Researcher: The target is the PiggyBac transposable element-derived protein domain-containing protein from Aphanomyces astaci.

Target sequence: MSQVYHAHSQHVEEADDSPTPVIDSFFSQGGNASLSTMTNFTLSEFESIWAIVESAMVTTWTMGRGRKSMTSPKDAFFMAMSVLKHCNAWDKHALDYKMKAPTFEKMIHRVFDTVEPILYEHFVKPISMTR

Starting minibinder: QKKKKREKMLKEFLEKRKEYKKYAKEYAKEAKEEAKKNGDDDLDDIVKMVKHFLKIELMELLFNYIKYFL

Modeller: All structures and binding effects here are predicted by computation rather than measured in a laboratory.

Researcher: Is the binder variant with R17Q and F69Y worth synthesizing for tighter binding?

Modeller: Probably not; predicted binding looks unchanged, so the starting design remains the incumbent, our best so far. In binder helix 1, Gln17 keeps arginine's contact with target Tyr120 but loses its salt bridge to Glu116. In helix 2, Tyr69 meets target Phe123 and Ile127, as phenylalanine does.

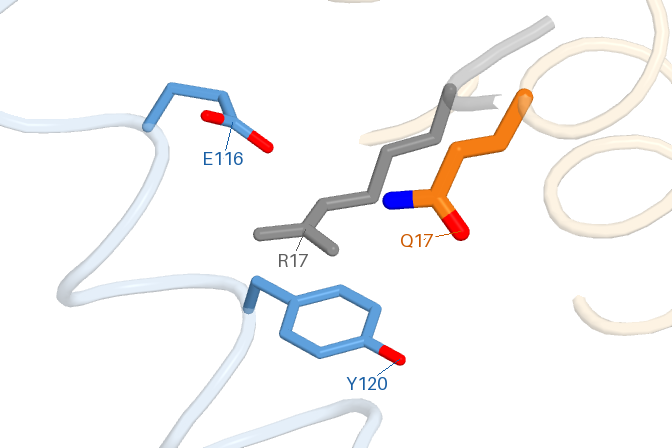
R17Q beside target Glu116 and Tyr120, with the old side chain gray, the new one orange and target residues blue. Here and below, any dashes link polar atoms that lie close in one sampled model; the discussion ignores those that don't recur across predictions.

Researcher: What happens to binding with F13L, K55R and I66E?

Modeller: It likely falls sharply, so the incumbent stays. No reliable bound arrangement emerges. Binder Ile66, in helix 2, normally sits against target Ile49, Leu119 and Phe123. Burying a charge there is a plausible cause, though the substitutions cannot be separated.

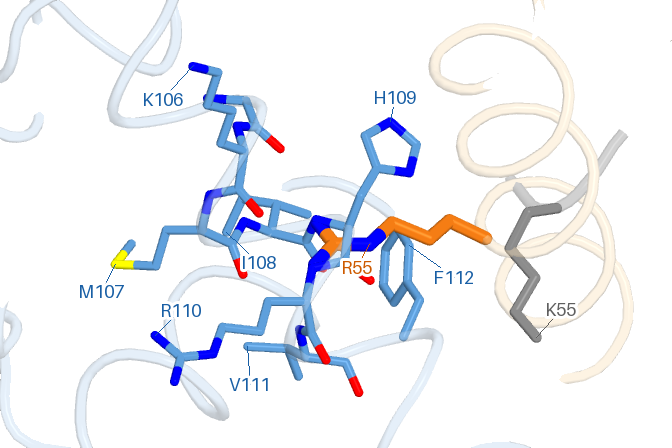
K55R overlaid on the incumbent's pose, near target His109 and Phe112.

Researcher: Relative to the incumbent, is the Y20N, I56F variant tighter or looser?

Modeller: Neither; predicted affinity is similar, and it is not kept. Binder Tyr20 only grazes target Asp113, so Asn20 has little to lose. In helix 2, Ile56 touches target Trp90 and His109, whereas Phe56 reaches Val83, Leu84, Cys87, Trp90 and Phe112. That wider reach brings no evident gain.

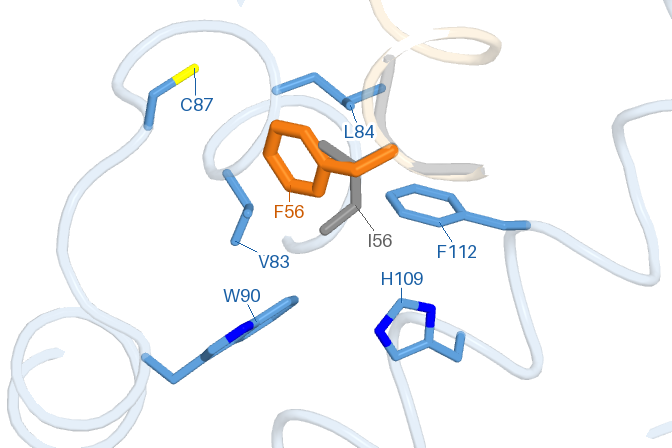
I56F among target Leu84, Cys87, Trp90, His109 and Phe112.

Researcher: After L62P and F63G, does the binder attach better?

Modeller: No, it is predicted to attach far less well, with no dependable placement, and both are dropped. Binder Leu62 lies against target Glu116 and Leu119, while Phe63 fills a pocket of target Phe41, Phe77, Met81, Leu84 and Leu119. Proline and glycine probably sacrifice that packing and destabilize helix 2.

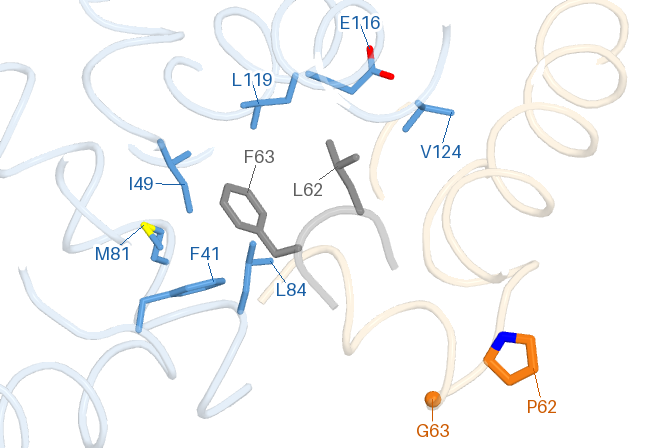
L62P and F63G overlaid on the incumbent's pose, near target Phe41, Met81, Leu84 and Leu119.

Researcher: Would F13Y with L62F be worth making for a tighter grip?

Modeller: No, it probably binds worse, so the incumbent stands. In helix 1, binder Tyr13 retains contact with target Tyr120 and Val124 and adds a hydrogen bond to Glu116. Binder Phe62 newly reaches that same tyrosine and valine, while binder Tyr65 loses the valine. Crowding is possible, but the contacts do not clearly explain the decline.

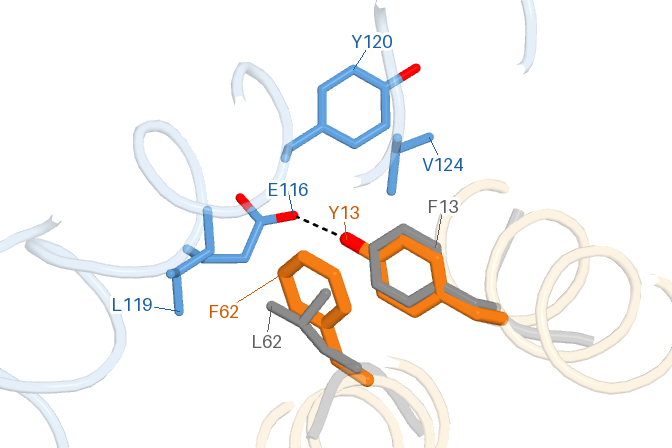
L62F and F13Y with target Glu116, Leu119, Tyr120 and Val124.

Researcher: How does binding respond to F13L and F69W?

Modeller: It likely stays put, and neither is adopted. Binder Leu13 keeps target Val124 but loses Tyr120, which binder Leu14 picks up. Binder Trp69 keeps target Ile127 but loses Phe123. Both positions seem to tolerate other hydrophobic side chains.

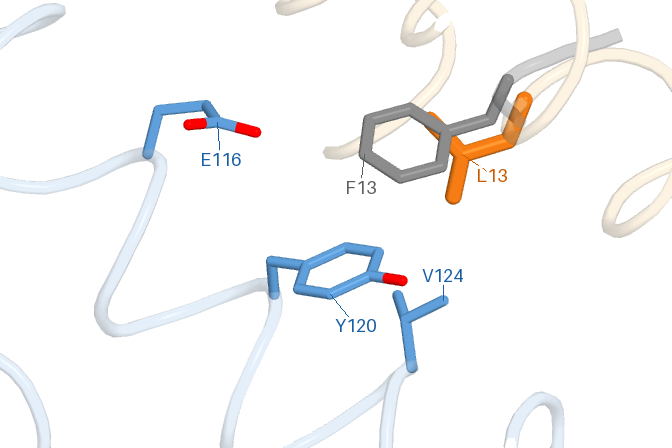
F13L near target Glu116, Tyr120 and Val124.

Researcher: Do K55V, F63M and L70Q make a tighter or a looser binder?

Modeller: Much looser in the prediction, with no trustworthy complex, so the variant is set aside. Valine cannot reproduce binder Lys55's salt bridge to target Asp113. Glutamine makes the binder's last residue polar where leucine meets target Phe41, Glu45 and Ile49. The pocket residue changes too, so blame cannot be assigned.

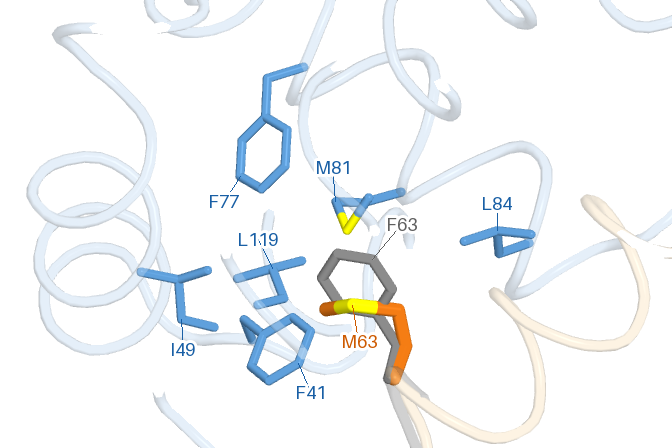
F63M among target Phe41, Ile49, Phe77, Met81, Leu84 and Leu119.

Researcher: Does attachment improve with I56E, Y65H and F69E?

Modeller: No, predicted attachment is far poorer and the binder's position is uncertain, so none is retained. The original side chains cover target Trp90, His109, Phe123, Val124 and Ile127. Two carboxylates and a smaller polar ring presumably suit these largely hydrophobic surfaces badly.

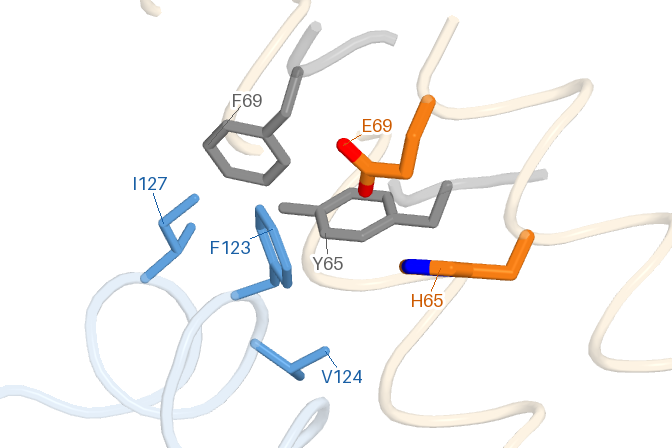
Y65H and F69E overlaid on the incumbent's pose, beside target Phe123, Val124 and Ile127.

Researcher: Is the L58M, F63M variant worth synthesizing?

Modeller: Yes, likely so; predicted binding improves, and it becomes the incumbent. In helix 2, Met58 rests against target Glu116, as leucine does. Binder Met63 trades target Phe77 for Ile49 and keeps the rest of the pocket. Binder Lys55 also gains a hydrogen bond to target His109. Flexible methionines may settle more comfortably, though neither earns the credit alone.

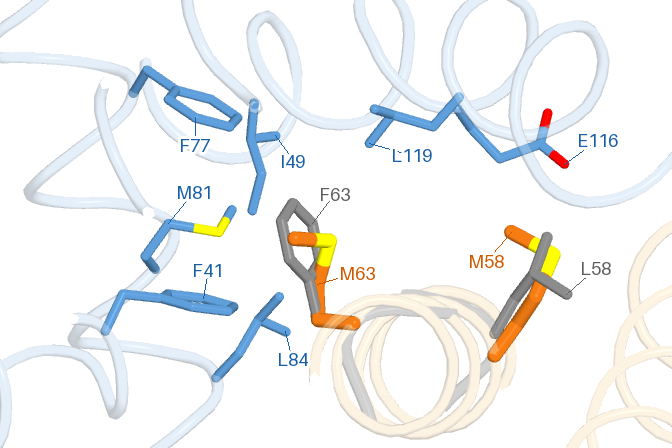
F63M and L58M with target Phe41, Ile49, Phe77, Leu84 and Glu116.

Researcher: What do E7Q and L62I do to binding?

Modeller: It likely drops steeply, and both are discarded. In helix 1, Gln7 loses glutamate's salt bridge to target Arg131. Binder Ile62 loses target Leu119, binder Met63 loses target Leu84, and binder Lys55 swings from target His109 and Asp113 to Glu116. Isoleucine branches close to the backbone, which may disturb how helix 2 sits.

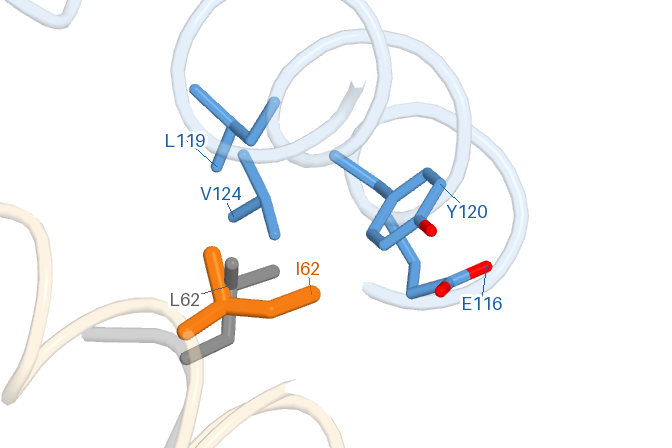
L62I near target Glu116, Leu119, Tyr120 and Val124.

Researcher: Against the incumbent, is E7Q with K55E tighter or looser?

Modeller: Looser, as modelled, so it is not carried forward. The bridge to target Arg131 disappears again. Binder Glu55 still contacts target His109 and Phe112, but puts a negative charge beside Asp113, probably turning attraction into repulsion.

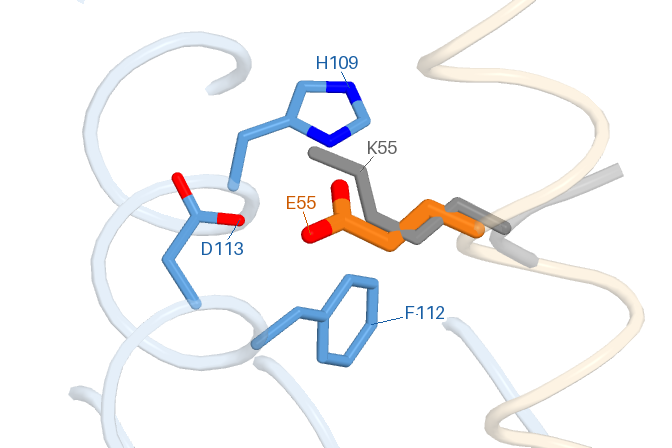
K55E beside target His109, Phe112 and Asp113.

Researcher: After K2Y and M58L, does the binder hold on better?

Modeller: No, it is expected to hold less well, and the incumbent remains. Binder position 2 has no lasting target contact either way. The restored Leu58 only brushes target Glu116, and binder Lys55 loses its hydrogen bond to target His109. This suggests that Met58 contributes to the earlier gain.

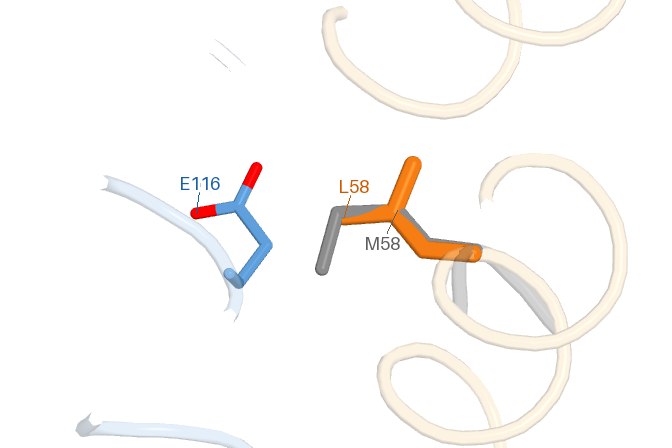
M58L beside target Glu116.

Researcher: For tighter binding, is H52Y with E60Q worth making?

Modeller: Probably not; computed binding is about level, so the incumbent stays. Both sit in helix 2. Binder Tyr52 still touches target His109 but lacks histidine's hydrogen bond to it. Binder Gln60 loses target Cys87 and gains a hydrogen bond to the backbone of Leu84. The effects may cancel or simply be small.

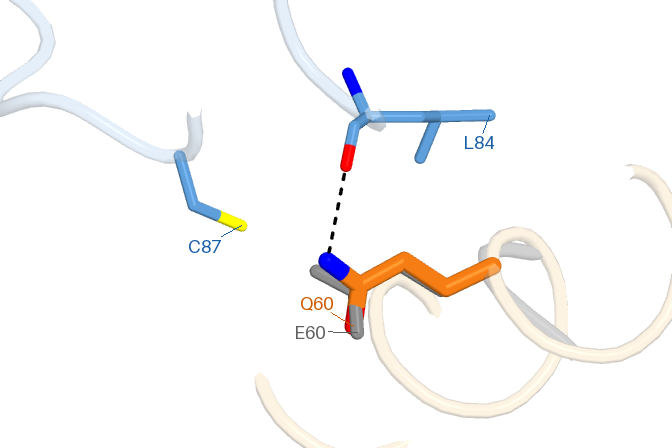
E60Q with target Leu84 and Cys87.

Researcher: What happens to binding in the I56Q, K67V variant?

Modeller: It likely goes down, so neither is kept. Binder Gln56 leaves target Trp90 and His109 for Phe112. Near the end of helix 2, Val67 retains target Phe41 but loses lysine's salt bridge to Glu45 and hydrogen bond to the Asn40 backbone. Either substitution could be responsible.

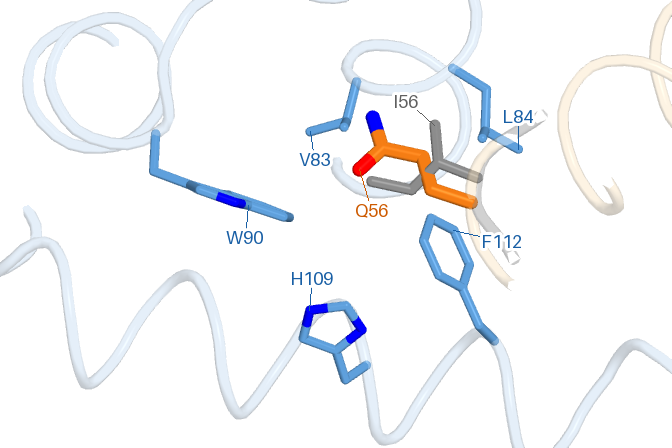
I56Q among target Trp90, His109 and Phe112.

Researcher: Is the binder tighter or looser with E60D and Y65H?

Modeller: Far looser by prediction, without a credible docked arrangement, and the pair is dropped. Shorter Asp60 may miss target Leu84 and Cys87, while His65 may cover target Val124 less well than tyrosine. Y65H appears in two large declines, but never alone.

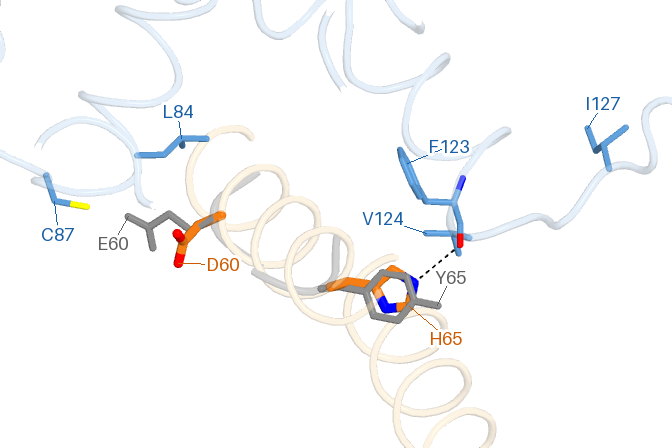
Y65H and E60D with target Leu84, Cys87, Phe123 and Val124.

Researcher: Does the binder attach better after M59T and I66L?

Modeller: No, modelled attachment is much weaker, with no well-defined placement, so the incumbent holds. In helix 2, Met59 spans target Leu84, Phe112 and Glu116, a reach that short, polar threonine probably lacks. Binder Leu66 stays hydrophobic but changes shape where isoleucine meets target Ile49, Leu119 and Phe123, so it may also matter.

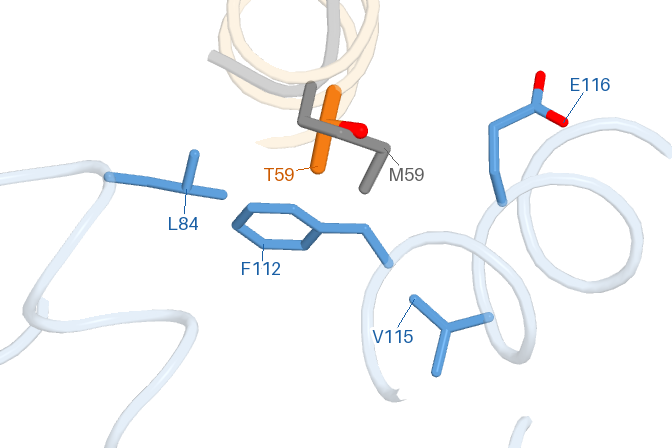
M59T overlaid on the incumbent's pose, near target Leu84, Phe112, Val115 and Glu116.

Researcher: Does the E7D, E60Q, F69L variant merit synthesis?

Modeller: Yes, it likely binds more tightly, and all three enter the incumbent. Binder Gln60 again hydrogen-bonds to the backbone of target Leu84. Binder Leu69 touches target Phe123, whereas the outgoing phenylalanine touches Ile127. Binder Asp7 loses the bridge to target Arg131, which therefore seems dispensable. No substitution is isolated as the cause of the gain.

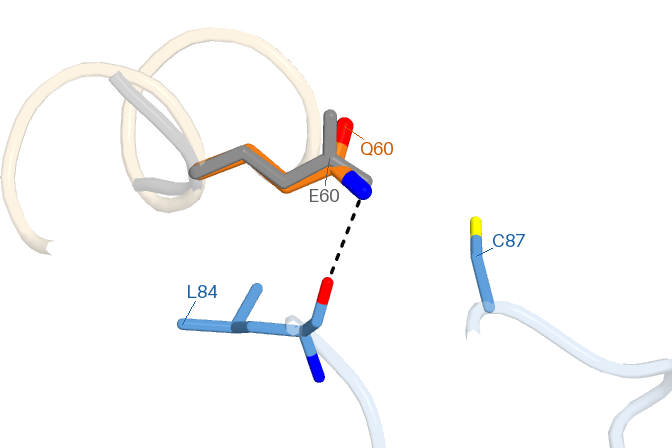
E60Q next to target Leu84 and Cys87.

Researcher: Where does binding go with L10Y, K11D and H52R?

Modeller: It likely stays about the same, so none is adopted. In helix 1, Tyr10 extends beyond target Ile127 to Val124, Ser128 and Arg131, and binder Asp11 forms a new salt bridge with that arginine. Binder Arg52 exchanges a hydrogen bond to target His109 for a bridge to Glu105. The contacts do not explain why these additions bring no benefit.

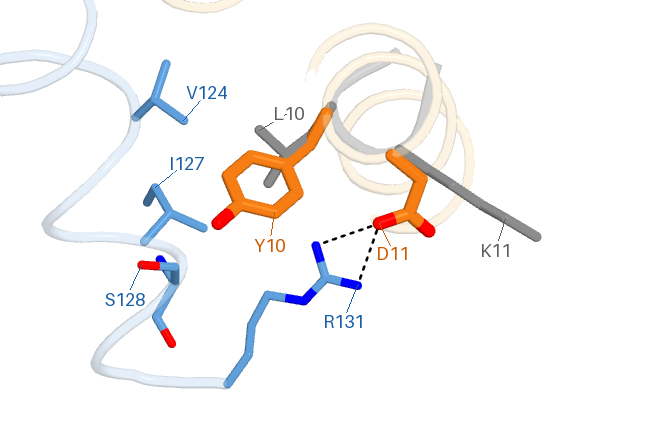
L10Y and K11D with target Val124, Ile127, Ser128 and Arg131.

Researcher: Compared with the incumbent, is L10Y with K55W tighter or looser?

Modeller: It is predicted to be looser and is not kept. Binder Trp55 lies against target His109 and Phe112 but loses lysine's hydrogen bond to the former and its bridge to Asp113. Binder His52 also loses its hydrogen bond, and binder Ile56 loses target Trp90. Since Tyr10 is tolerated in the previous variant, K55W is the likelier cause.

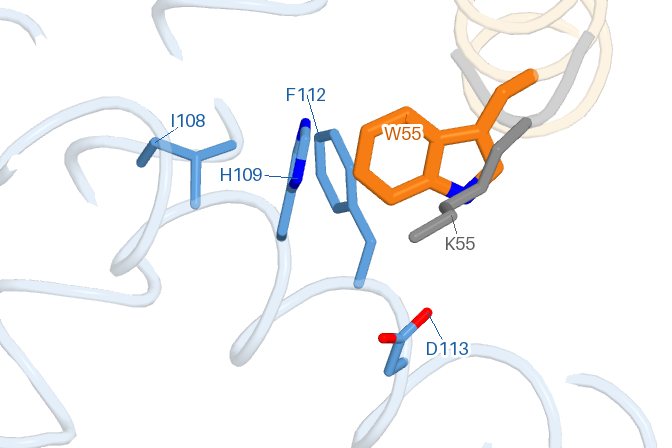
K55W beside target Ile108, His109, Phe112 and Asp113.

Researcher: Which design is best overall?

Modeller: The one carrying E7D, L58M, E60Q, F63M and F69L. It is predicted to bind far better than the start, with a confidently modelled interface.

Final sequence: QKKKKRDKMLKEFLEKRKEYKKYAKEYAKEAKEEAKKNGDDDLDDIVKMVKHFLKIEMMQLLMNYIKYLL

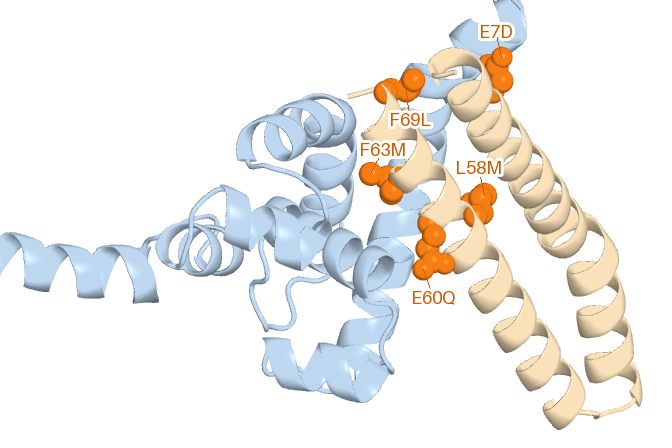
The whole final complex, with the target pale blue, the binder pale orange and side chains that differ from the start as orange spheres.

Researcher: What does this target want from a binder?

Modeller: The predictions favor an intact helix 2 with a well-fitted hydrophobic face. Binder Met59, Leu62, Met63, Ile66 and the terminal Leu70 cover target Phe41, Ile49, Met81, Leu84, Phe112, Leu119 and Phe123. Binder Ile56, Met58 and Tyr65 flank that core, while positions 13 and 69 accept several hydrophobic shapes.

Around it, they favor positive charges at binder Lys55 and Lys67, facing target Asp113 and Glu45, and accommodate a neutral hydrogen-bonding Gln60. Salt bridges from helix 1 appear less important.

Because the substitutions come in groups, the cautions are inferences: avoid proline, glycine or charge in the core, small polar residues at binder positions 59 and 65, reshaping Leu62, and stripping the positive charge from either lysine site. Extra contacts alone do not ensure tighter predicted binding.